User: What surface of the target does this nanobody cover?

Model: The target is an HPr domain-containing protein from Enterovibrio, possibly a single domain of it. The binder covers a strand near the N-terminus, along with neighbouring loops, strand and helix. These structures and binding outcomes are all computed, with no affinity measurements behind them.

User: Here are the sequences, with the nanobody numbered sequentially rather than by an antibody scheme.

Target: MEEHVKAKVWLTGGFDLHVRPAARLARLMQGYDARVELAETVDGPWVCATRQAALVRLKLRSDYPVYIRASGQDKIAAMSVIVDCLEGVDCQQRENR

Starting binder: EVQLQASGGGFVQPGGSLRLSCAASGSLRRYLAMGWFRQAPGKEREFVSAINLEDPSDSYYADSVKGRFTISRDNSKNTVYLQMNSLRAEDTATYYCAPGKVIVLPSTYEYWGQGTQVTVSS

The two are predicted to dock like this:
Amino acid sequence: MEEHVKAKVWLTGGFDLHVRPAARLARLMQGYDARVELAETVDGPWVCATRQAALVRLKLRSDYPVYIRASGQDKIAAMSVIVDCLEGVDCQQRENR
Amino acid sequence: EVQLQASGGGFVQPGGSLRLSCAASGSLRRYLAMGWFRQAPGKEREFVSAINLEDPSDSYYADSVKGRFTISRDNSKNTVYLQMNSLRAEDTATYYCAPGKVIVLPSTYEYWGQGTQVTVSS
């Protein structure tokens, strides 16, 4: 059985995970040997963070928590990065690379 | 603002048991977990155990305490316990509890209160 690292975060006010931020997040997560998934509830349904279109359909909002789980060799590193990204402006800064 | 108070520490001989309590004041809505950490003199604070506040069957343990320590939560949801069995000298430390956003990642835990001292010695 896979062991997951789990998190609960809120998006920064004004942050919106639509097409461009979703593409950046998906590409960022592809750089880790880890499966990272997001959900609107603690029980899912879970959306893979490398799937841009599914992330857009999730329609995350700053008024609600986002649940994250990660498994695999890089799960701790991947979790740290995605938490910083969703809670801060780091995702927007990384778009300009 | 959240504050957590750890209690239940003491002196015990090797092989003995203690139960620690962590009582929370304020809202834990922004956190997924409550966790136990420990720090011995001259060492960094290390993860011991955590429980998912939204799924009480979901608990986590450092390898050094698996099988000996059990984390649990009060049905009222404001108190978390750490049952420590088969204690060893290396378990001697100040034990802290804190809420966290990422269950096993210490950097995401905050509002560290006063710890409770656990001393295991012959």

Substitutions are in the binder, and each design is compared with the template, the best design so far. What does V104G do?

Model: Val104, in CDR3, rests against target Val5. Predicted affinity is about the same without its side chain. Glycine only grazes target Val5 and Ile76, so the original contact seems to contribute little.

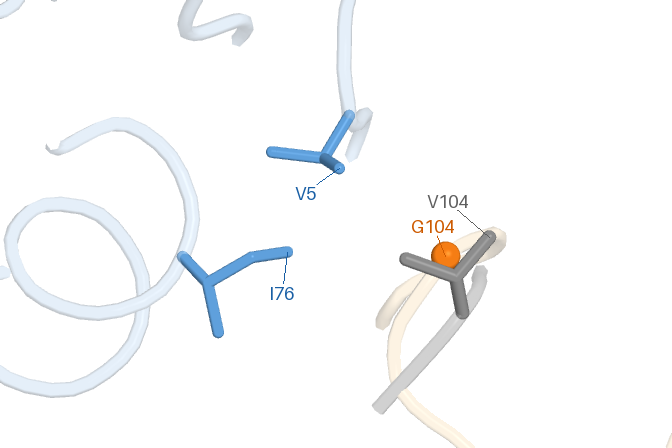
V104G near target Val5 and Ile76, with the old side chain gray, the new one orange and target residues blue. Each close-up shows one of several predicted models, with close polar atoms joined by dashes; some don't hold up in repeat predictions, and the text doesn't count them.

User: What about R30W, L32V, E54Y and L105M together?

Model: In CDR1, Arg30 lies against target Trp10, and Leu32 against target Lys6, Ala7, Lys8 and Tyr67. Glu54, in CDR2, touches target Val42, salt-bridges to Lys8 and hydrogen-bonds to Tyr67. Leu105, in CDR3, meets target Ile76. The combination is predicted to weaken binding greatly. No reliable pose emerges, and no single substitution can be blamed.

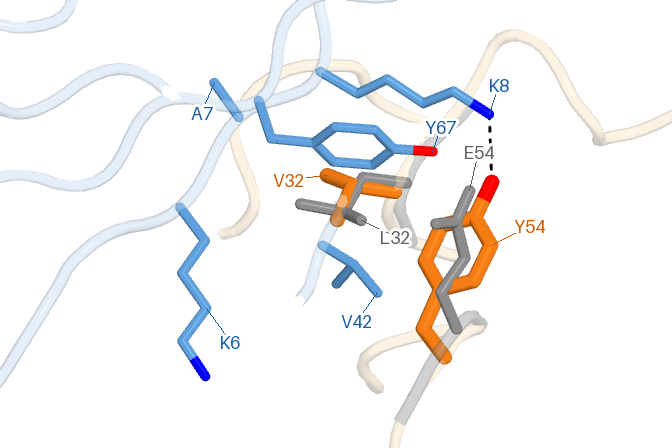
L32V and E54Y with target Lys6, Ala7, Lys8, Val42 and Tyr67.

User: And reversing a charge with K101E?

Model: Lys101, in CDR3, forms a salt bridge with target Glu87 and a backbone hydrogen bond with target Lys8. Affinity is expected to stay much the same. Glutamate puts like charges together but keeps the backbone bond. Binder Arg30 gains a backbone bond to target Trp10, while Leu32 loses contact with target Tyr67. The salt bridge appears dispensable here.

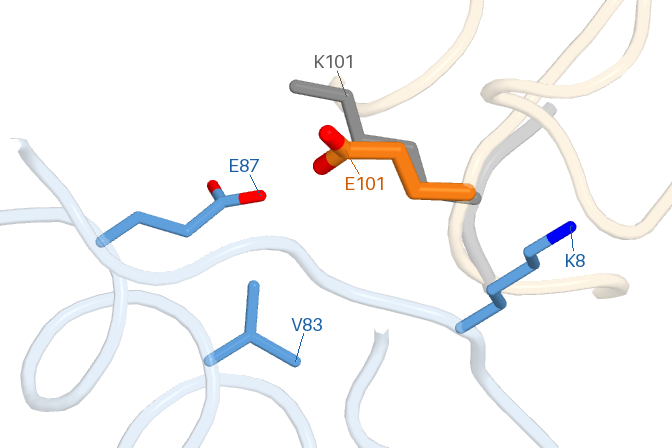
K101E with target Lys8, Val83 and Glu87.

User: How does I103Y fare?

Model: Ile103, in CDR3, lies against target Lys6, and their backbones hydrogen-bond. Tyrosine leaves predicted affinity essentially unchanged. It keeps both interactions and reaches target Val5, while the binder's framework Tyr60 gains contact with target Glu3, His4 and Val5. More contact brings no evident benefit.

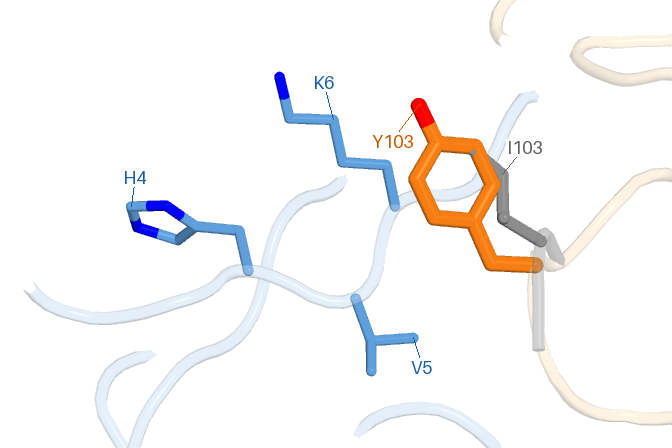
I103Y with target His4, Val5 and Lys6.

User: What happens with P106E?

Model: Pro106, in CDR3, has no consistent contact with the target. This substitution is predicted to strengthen binding, and it enters the template. Glutamate makes no lasting contact either, and binder Val104 eases away from target Val5. The contacts don't explain the gain, though removing proline's backbone constraint might let the loop settle differently.

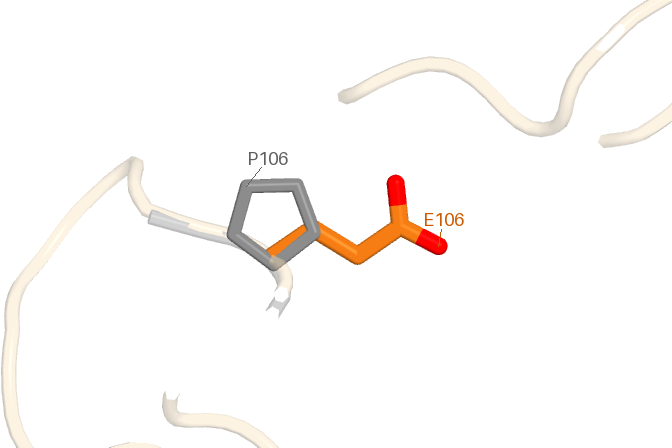
P106E, with no target residue close enough to draw.

User: Suppose Y31R, L32F, K101R and I103V come together?

Model: Tyr31, in CDR1, brushes target Lys8, and Leu32 sits against target residues 6 to 8 and Tyr67. Lys101 pairs with target Glu87, and Ile103 bonds to the backbone of target Lys6. Predicted affinity is lower for this set. Arg101 and Val103 preserve those interactions, Arg31 grazes target Trp10, and Leu105 gains target Ser80. However, Phe32 misses target Tyr67, Glu54 loses its packing there, and Arg29 lets go of target Lys8 and Trp10. A displaced CDR1 may be responsible, but the substitutions can't be separated.

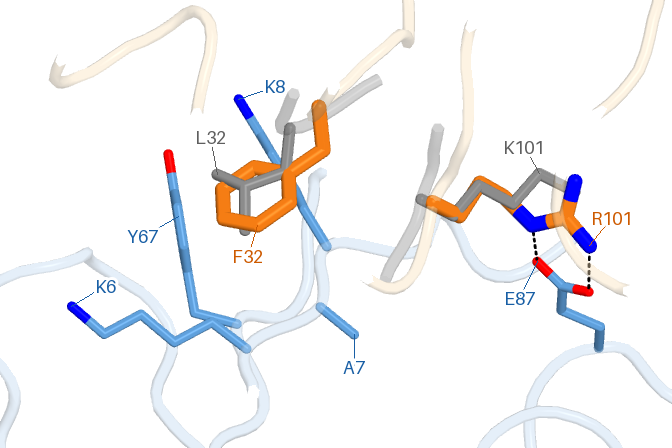
L32F and K101R with target Lys6, Ala7, Lys8, Tyr67 and Glu87.

User: And Y31I alone?

Model: Tyr31 makes only that glancing contact with target Lys8. Isoleucine is expected to reduce affinity sharply, and the complex can't be modelled with confidence. So light a contact doesn't account for this; the aromatic ring may instead support the shape of CDR1.

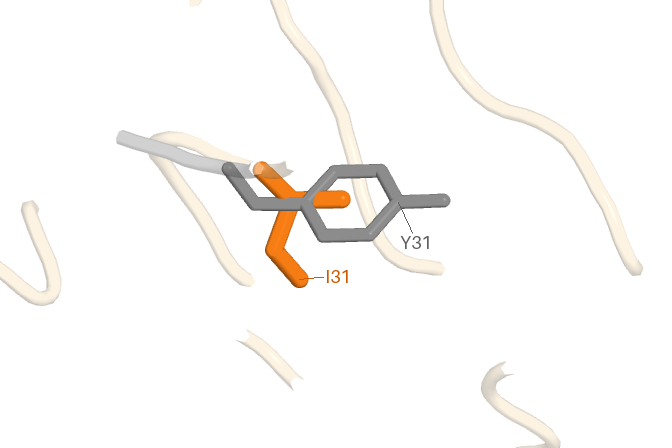
Y31I, with no target residue near enough to show.

User: What does E54D do?

Model: Glu54 lies against target Lys8 and Tyr67, with a salt bridge to the first and a hydrogen bond to the second. Shortening it is expected to enhance affinity, so Asp54 joins Glu106 in the template. Aspartate keeps both bonds and touches target Val42, and Tyr31 gains a backbone bond to target Lys8. The shorter acid probably allows a closer fit, although binder Asp55 now approaches the like charge of target Asp43.

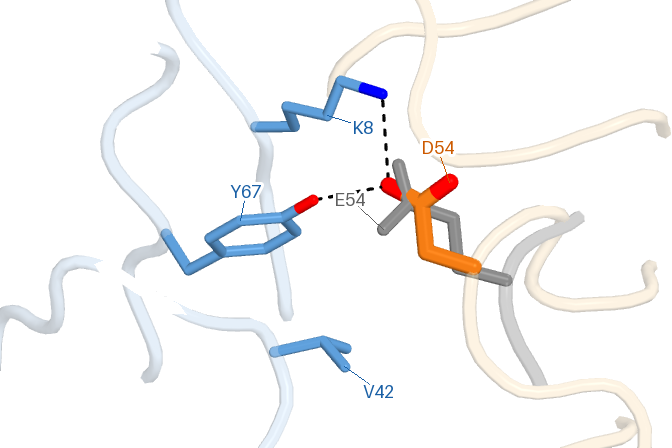
E54D with target Lys8, Val42 and Tyr67.

User: How about K101D?

Model: Lys101 still has its salt bridge to target Glu87 and backbone bond to target Lys8. With aspartate, predicted affinity is lower. The backbone bond survives, and Arg30 gains one to target Trp10, but an acid now faces Glu87. Glutamate was tolerated there, so repulsion alone is an incomplete explanation. The shorter side chain or the changed template may matter.

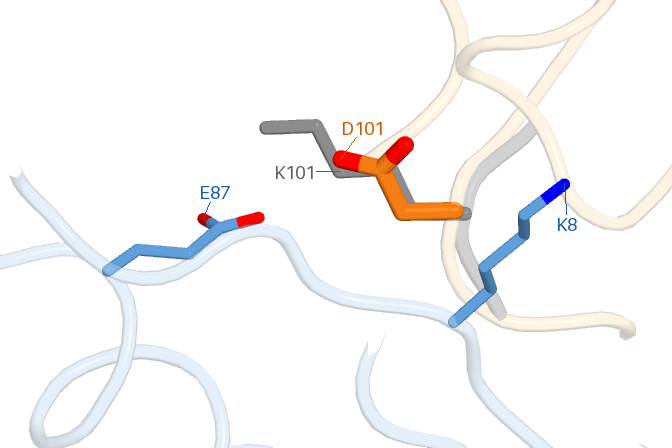
K101D with target Lys8 and Glu87.

User: What comes of L32S?

Model: Leu32 nestles against target Lys6, Ala7, Lys8 and Tyr67. Serine is predicted to weaken binding considerably. It reaches only Ala7 and Lys8. Binder Asp54 shifts against Lys8, losing its contact with target Val42 and its bond to Tyr67. A small polar side chain probably leaves this patch underfilled and unsettles the neighbouring loop.

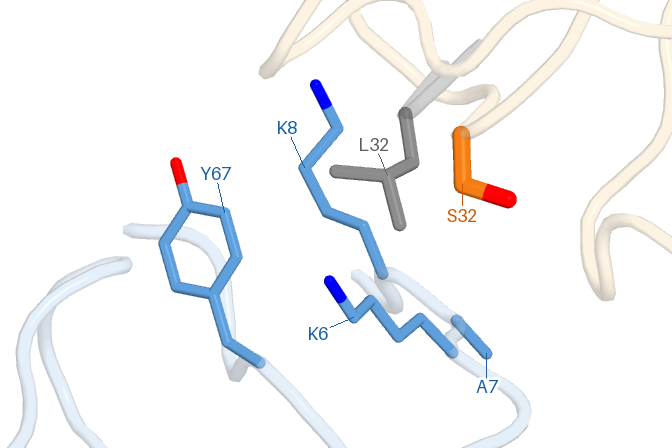
L32S with target Lys6, Ala7, Lys8 and Tyr67.

User: And D54Y?

Model: Asp54 salt-bridges to target Lys8, hydrogen-bonds to Tyr67 and touches Val42. Predicted affinity is far lower with tyrosine. It still contacts Val42 and hydrogen-bonds to Lys8, but the salt bridge and the Tyr67 interactions disappear, as does binder Tyr31's backbone bond. A bulky neutral ring seems a poor replacement for a compact acid.

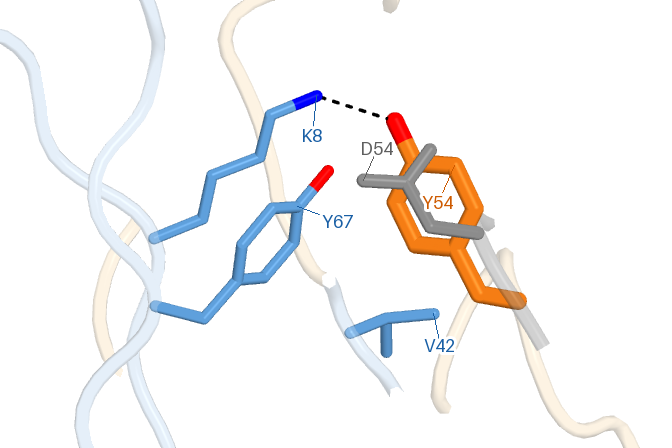
D54Y with target Lys8, Val42 and Tyr67.

User: What about R30W by itself?

Model: Arg30 leans on target Trp10. Tryptophan is expected to make little difference to affinity. It rests against the same ring, which suggests that this contact doesn't need a positive charge.

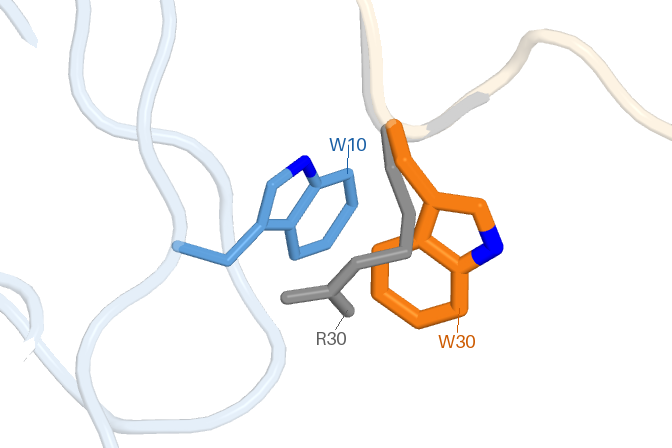
R30W beside target Trp10.

User: How do R29W, N52W, D54S and K101D fare together?

Model: Arg29, in CDR1, touches target Trp10 and makes a backbone bond to target Lys8. Asn52, in CDR2, skims target Val42. Asp54 bonds to target Lys8 and Tyr67, and Lys101 pairs with target Glu87. The set is expected to reduce affinity severely, and it yields no dependable pose. K101D is unfavorable alone, and losing the acid at 54 or adding two large rings could compound that.

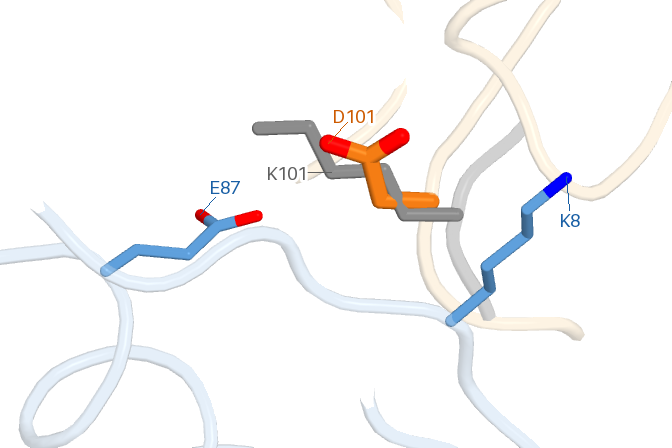
K101D, one substitution of this set, with target Lys8 and Glu87.

User: What does L32P do?

Model: Leu32 spans target residues 6 to 8 and Tyr67. Predicted affinity is much lower with proline, and the binder's placement becomes uncertain. Proline lacks leucine's reach and constrains the backbone, either of which could spoil the fit.

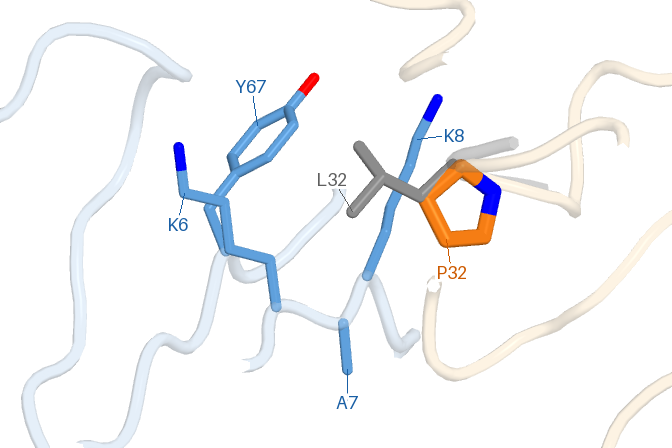
L32P with target Lys6, Ala7, Lys8 and Tyr67.

User: And R30G?

Model: Arg30 lies against target Trp10. Removing its side chain is predicted to weaken binding. Glycine only skims target Lys8 and Trp10, although Leu105 gains contact with target Ile76. In this template, a side chain covering Trp10 appears useful.

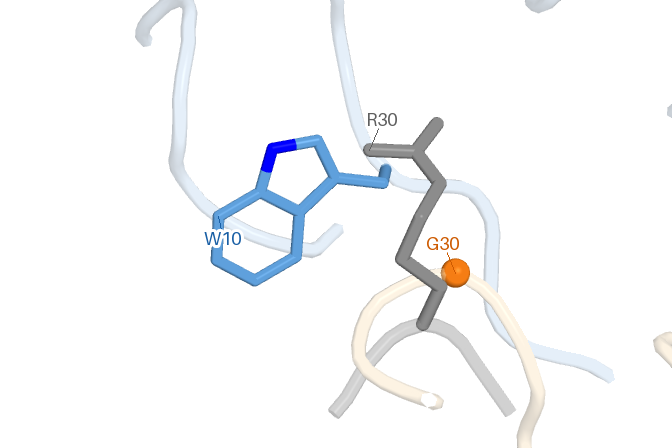
R30G beside target Trp10.

User: What about R30M?

Model: This replaces the same arginine against target Trp10. Predicted affinity holds about level. Methionine maintains the contact, as tryptophan does, so bulk seems to count for more than charge.

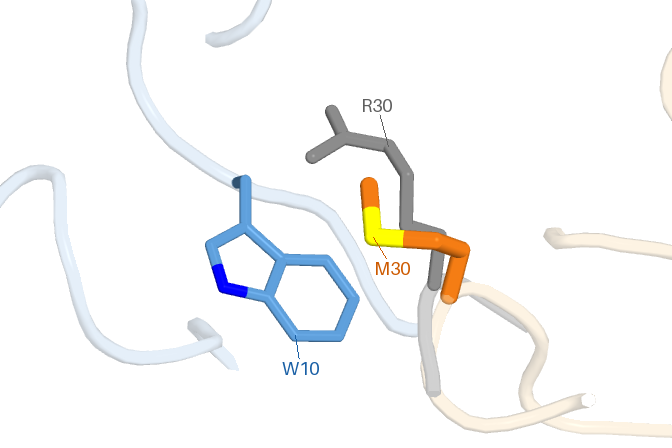
R30M beside target Trp10.

User: Suppose R30G, V104G, T108S and E110G are combined?

Model: Arg30 rests on target Trp10, and Val104 by now only brushes target Val5. Thr108 and Glu110, in CDR3, have no consistent target contact. Together these are predicted to strengthen binding, and all four enter the template.

Gly30 and Gly104 touch the target only lightly, and Ser108 and Gly110 make no lasting contact. Asp55 gains target Val42, and Leu105 gains target Ile76. Arg29 and Lys101 lose their backbone bonds to target Lys8, and Lys101 no longer packs against Glu87. R30G alone is unfavorable and V104G was neutral earlier, so the gain may reflect a loop rearrangement that can't be credited to one substitution.

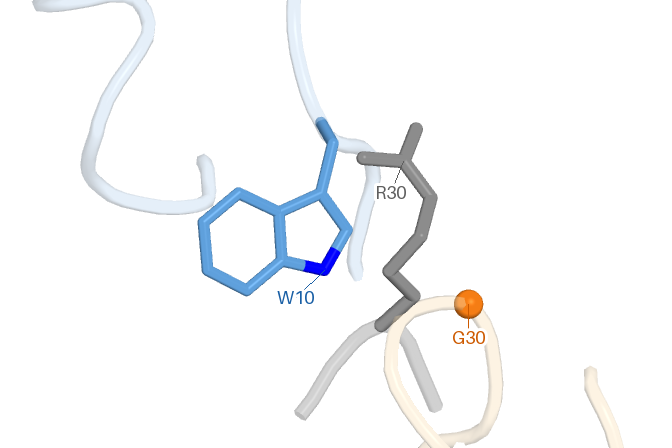
R30G, one substitution of this set, beside target Trp10.

User: How does I103W fare?

Model: Ile103 makes its backbone bond with target Lys6. Tryptophan is expected to reduce affinity. It keeps that bond and lies against Lys6, but binder Tyr60 loses its own hydrogen bond to that lysine. Tyrosine was tolerated at 103 in an earlier template, so the larger ring may be crowding the site.

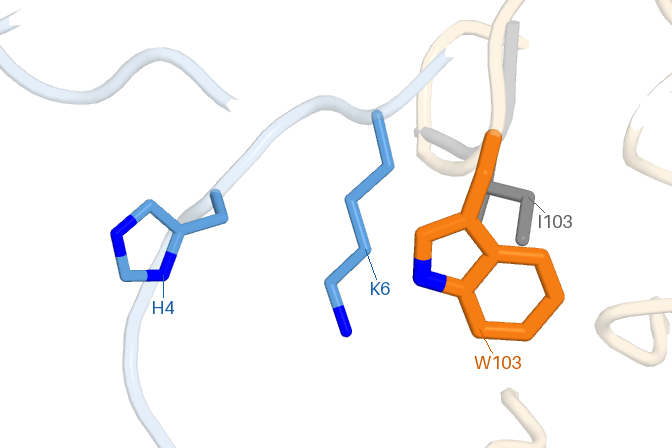
I103W with target His4 and Lys6.

User: And D54Y in this template?

Model: Asp54 still touches target Val42 and bonds to Lys8 and Tyr67. Once again, predicted affinity is far lower, this time without a trustworthy pose. The repeat supports the inference that this site prefers a small acid.

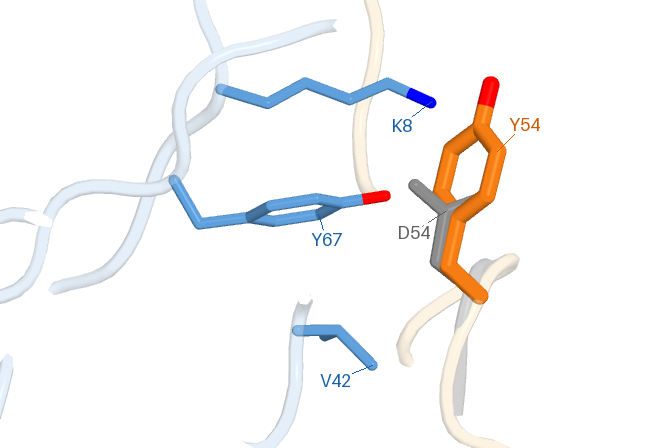
D54Y, overlaid on the template's pose, with target Lys8, Val42 and Tyr67.

User: Which design is best overall?

Model: It is the template carrying R30G, E54D, V104G, P106E, T108S and E110G. Its predicted affinity is much higher than the starting binder's, although the modelled interface is only moderately confident.

Final binder: EVQLQASGGGFVQPGGSLRLSCAASGSLRGYLAMGWFRQAPGKEREFVSAINLDDPSDSYYADSVKGRFTISRDNSKNTVYLQMNSLRAEDTATYYCAPGKVIGLESSYGYWGQGTQVTVSS

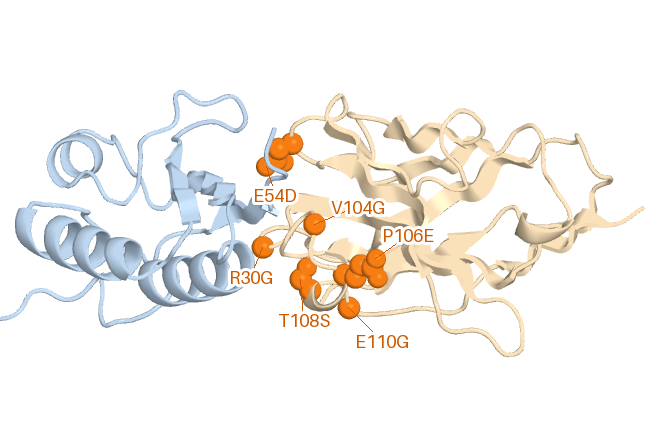
The whole final complex, with the target pale blue, the binder pale orange and side chains that differ from the start as orange spheres.

User: What does this target want from a binder?

Model: The predictions favor a binder built around target Lys6, Lys8 and Tyr67. That means leucine at binder position 32, covering all three, and a short acid at 54, bonding to Lys8 and Tyr67. Tyrosine is favored over isoleucine at 31, perhaps for loop shape. Position 103 pairs its backbone with target Lys6 and accepts isoleucine or, in the starting design, tyrosine.

In the final model, binder Asp58 and Tyr60 also bond to target Lys6, and Arg29 engages target Trp10. Val102 and Leu105 supply hydrophobic contact with target Val5, Met79 and Ile76. None of these binder positions is tested alone.

The predictions also favor glutamate over proline at 106, and glycine at 30 only with its accompanying CDR3 substitutions. They argue against serine or proline at 32, tyrosine at 54, aspartate at 101 and tryptophan at 103.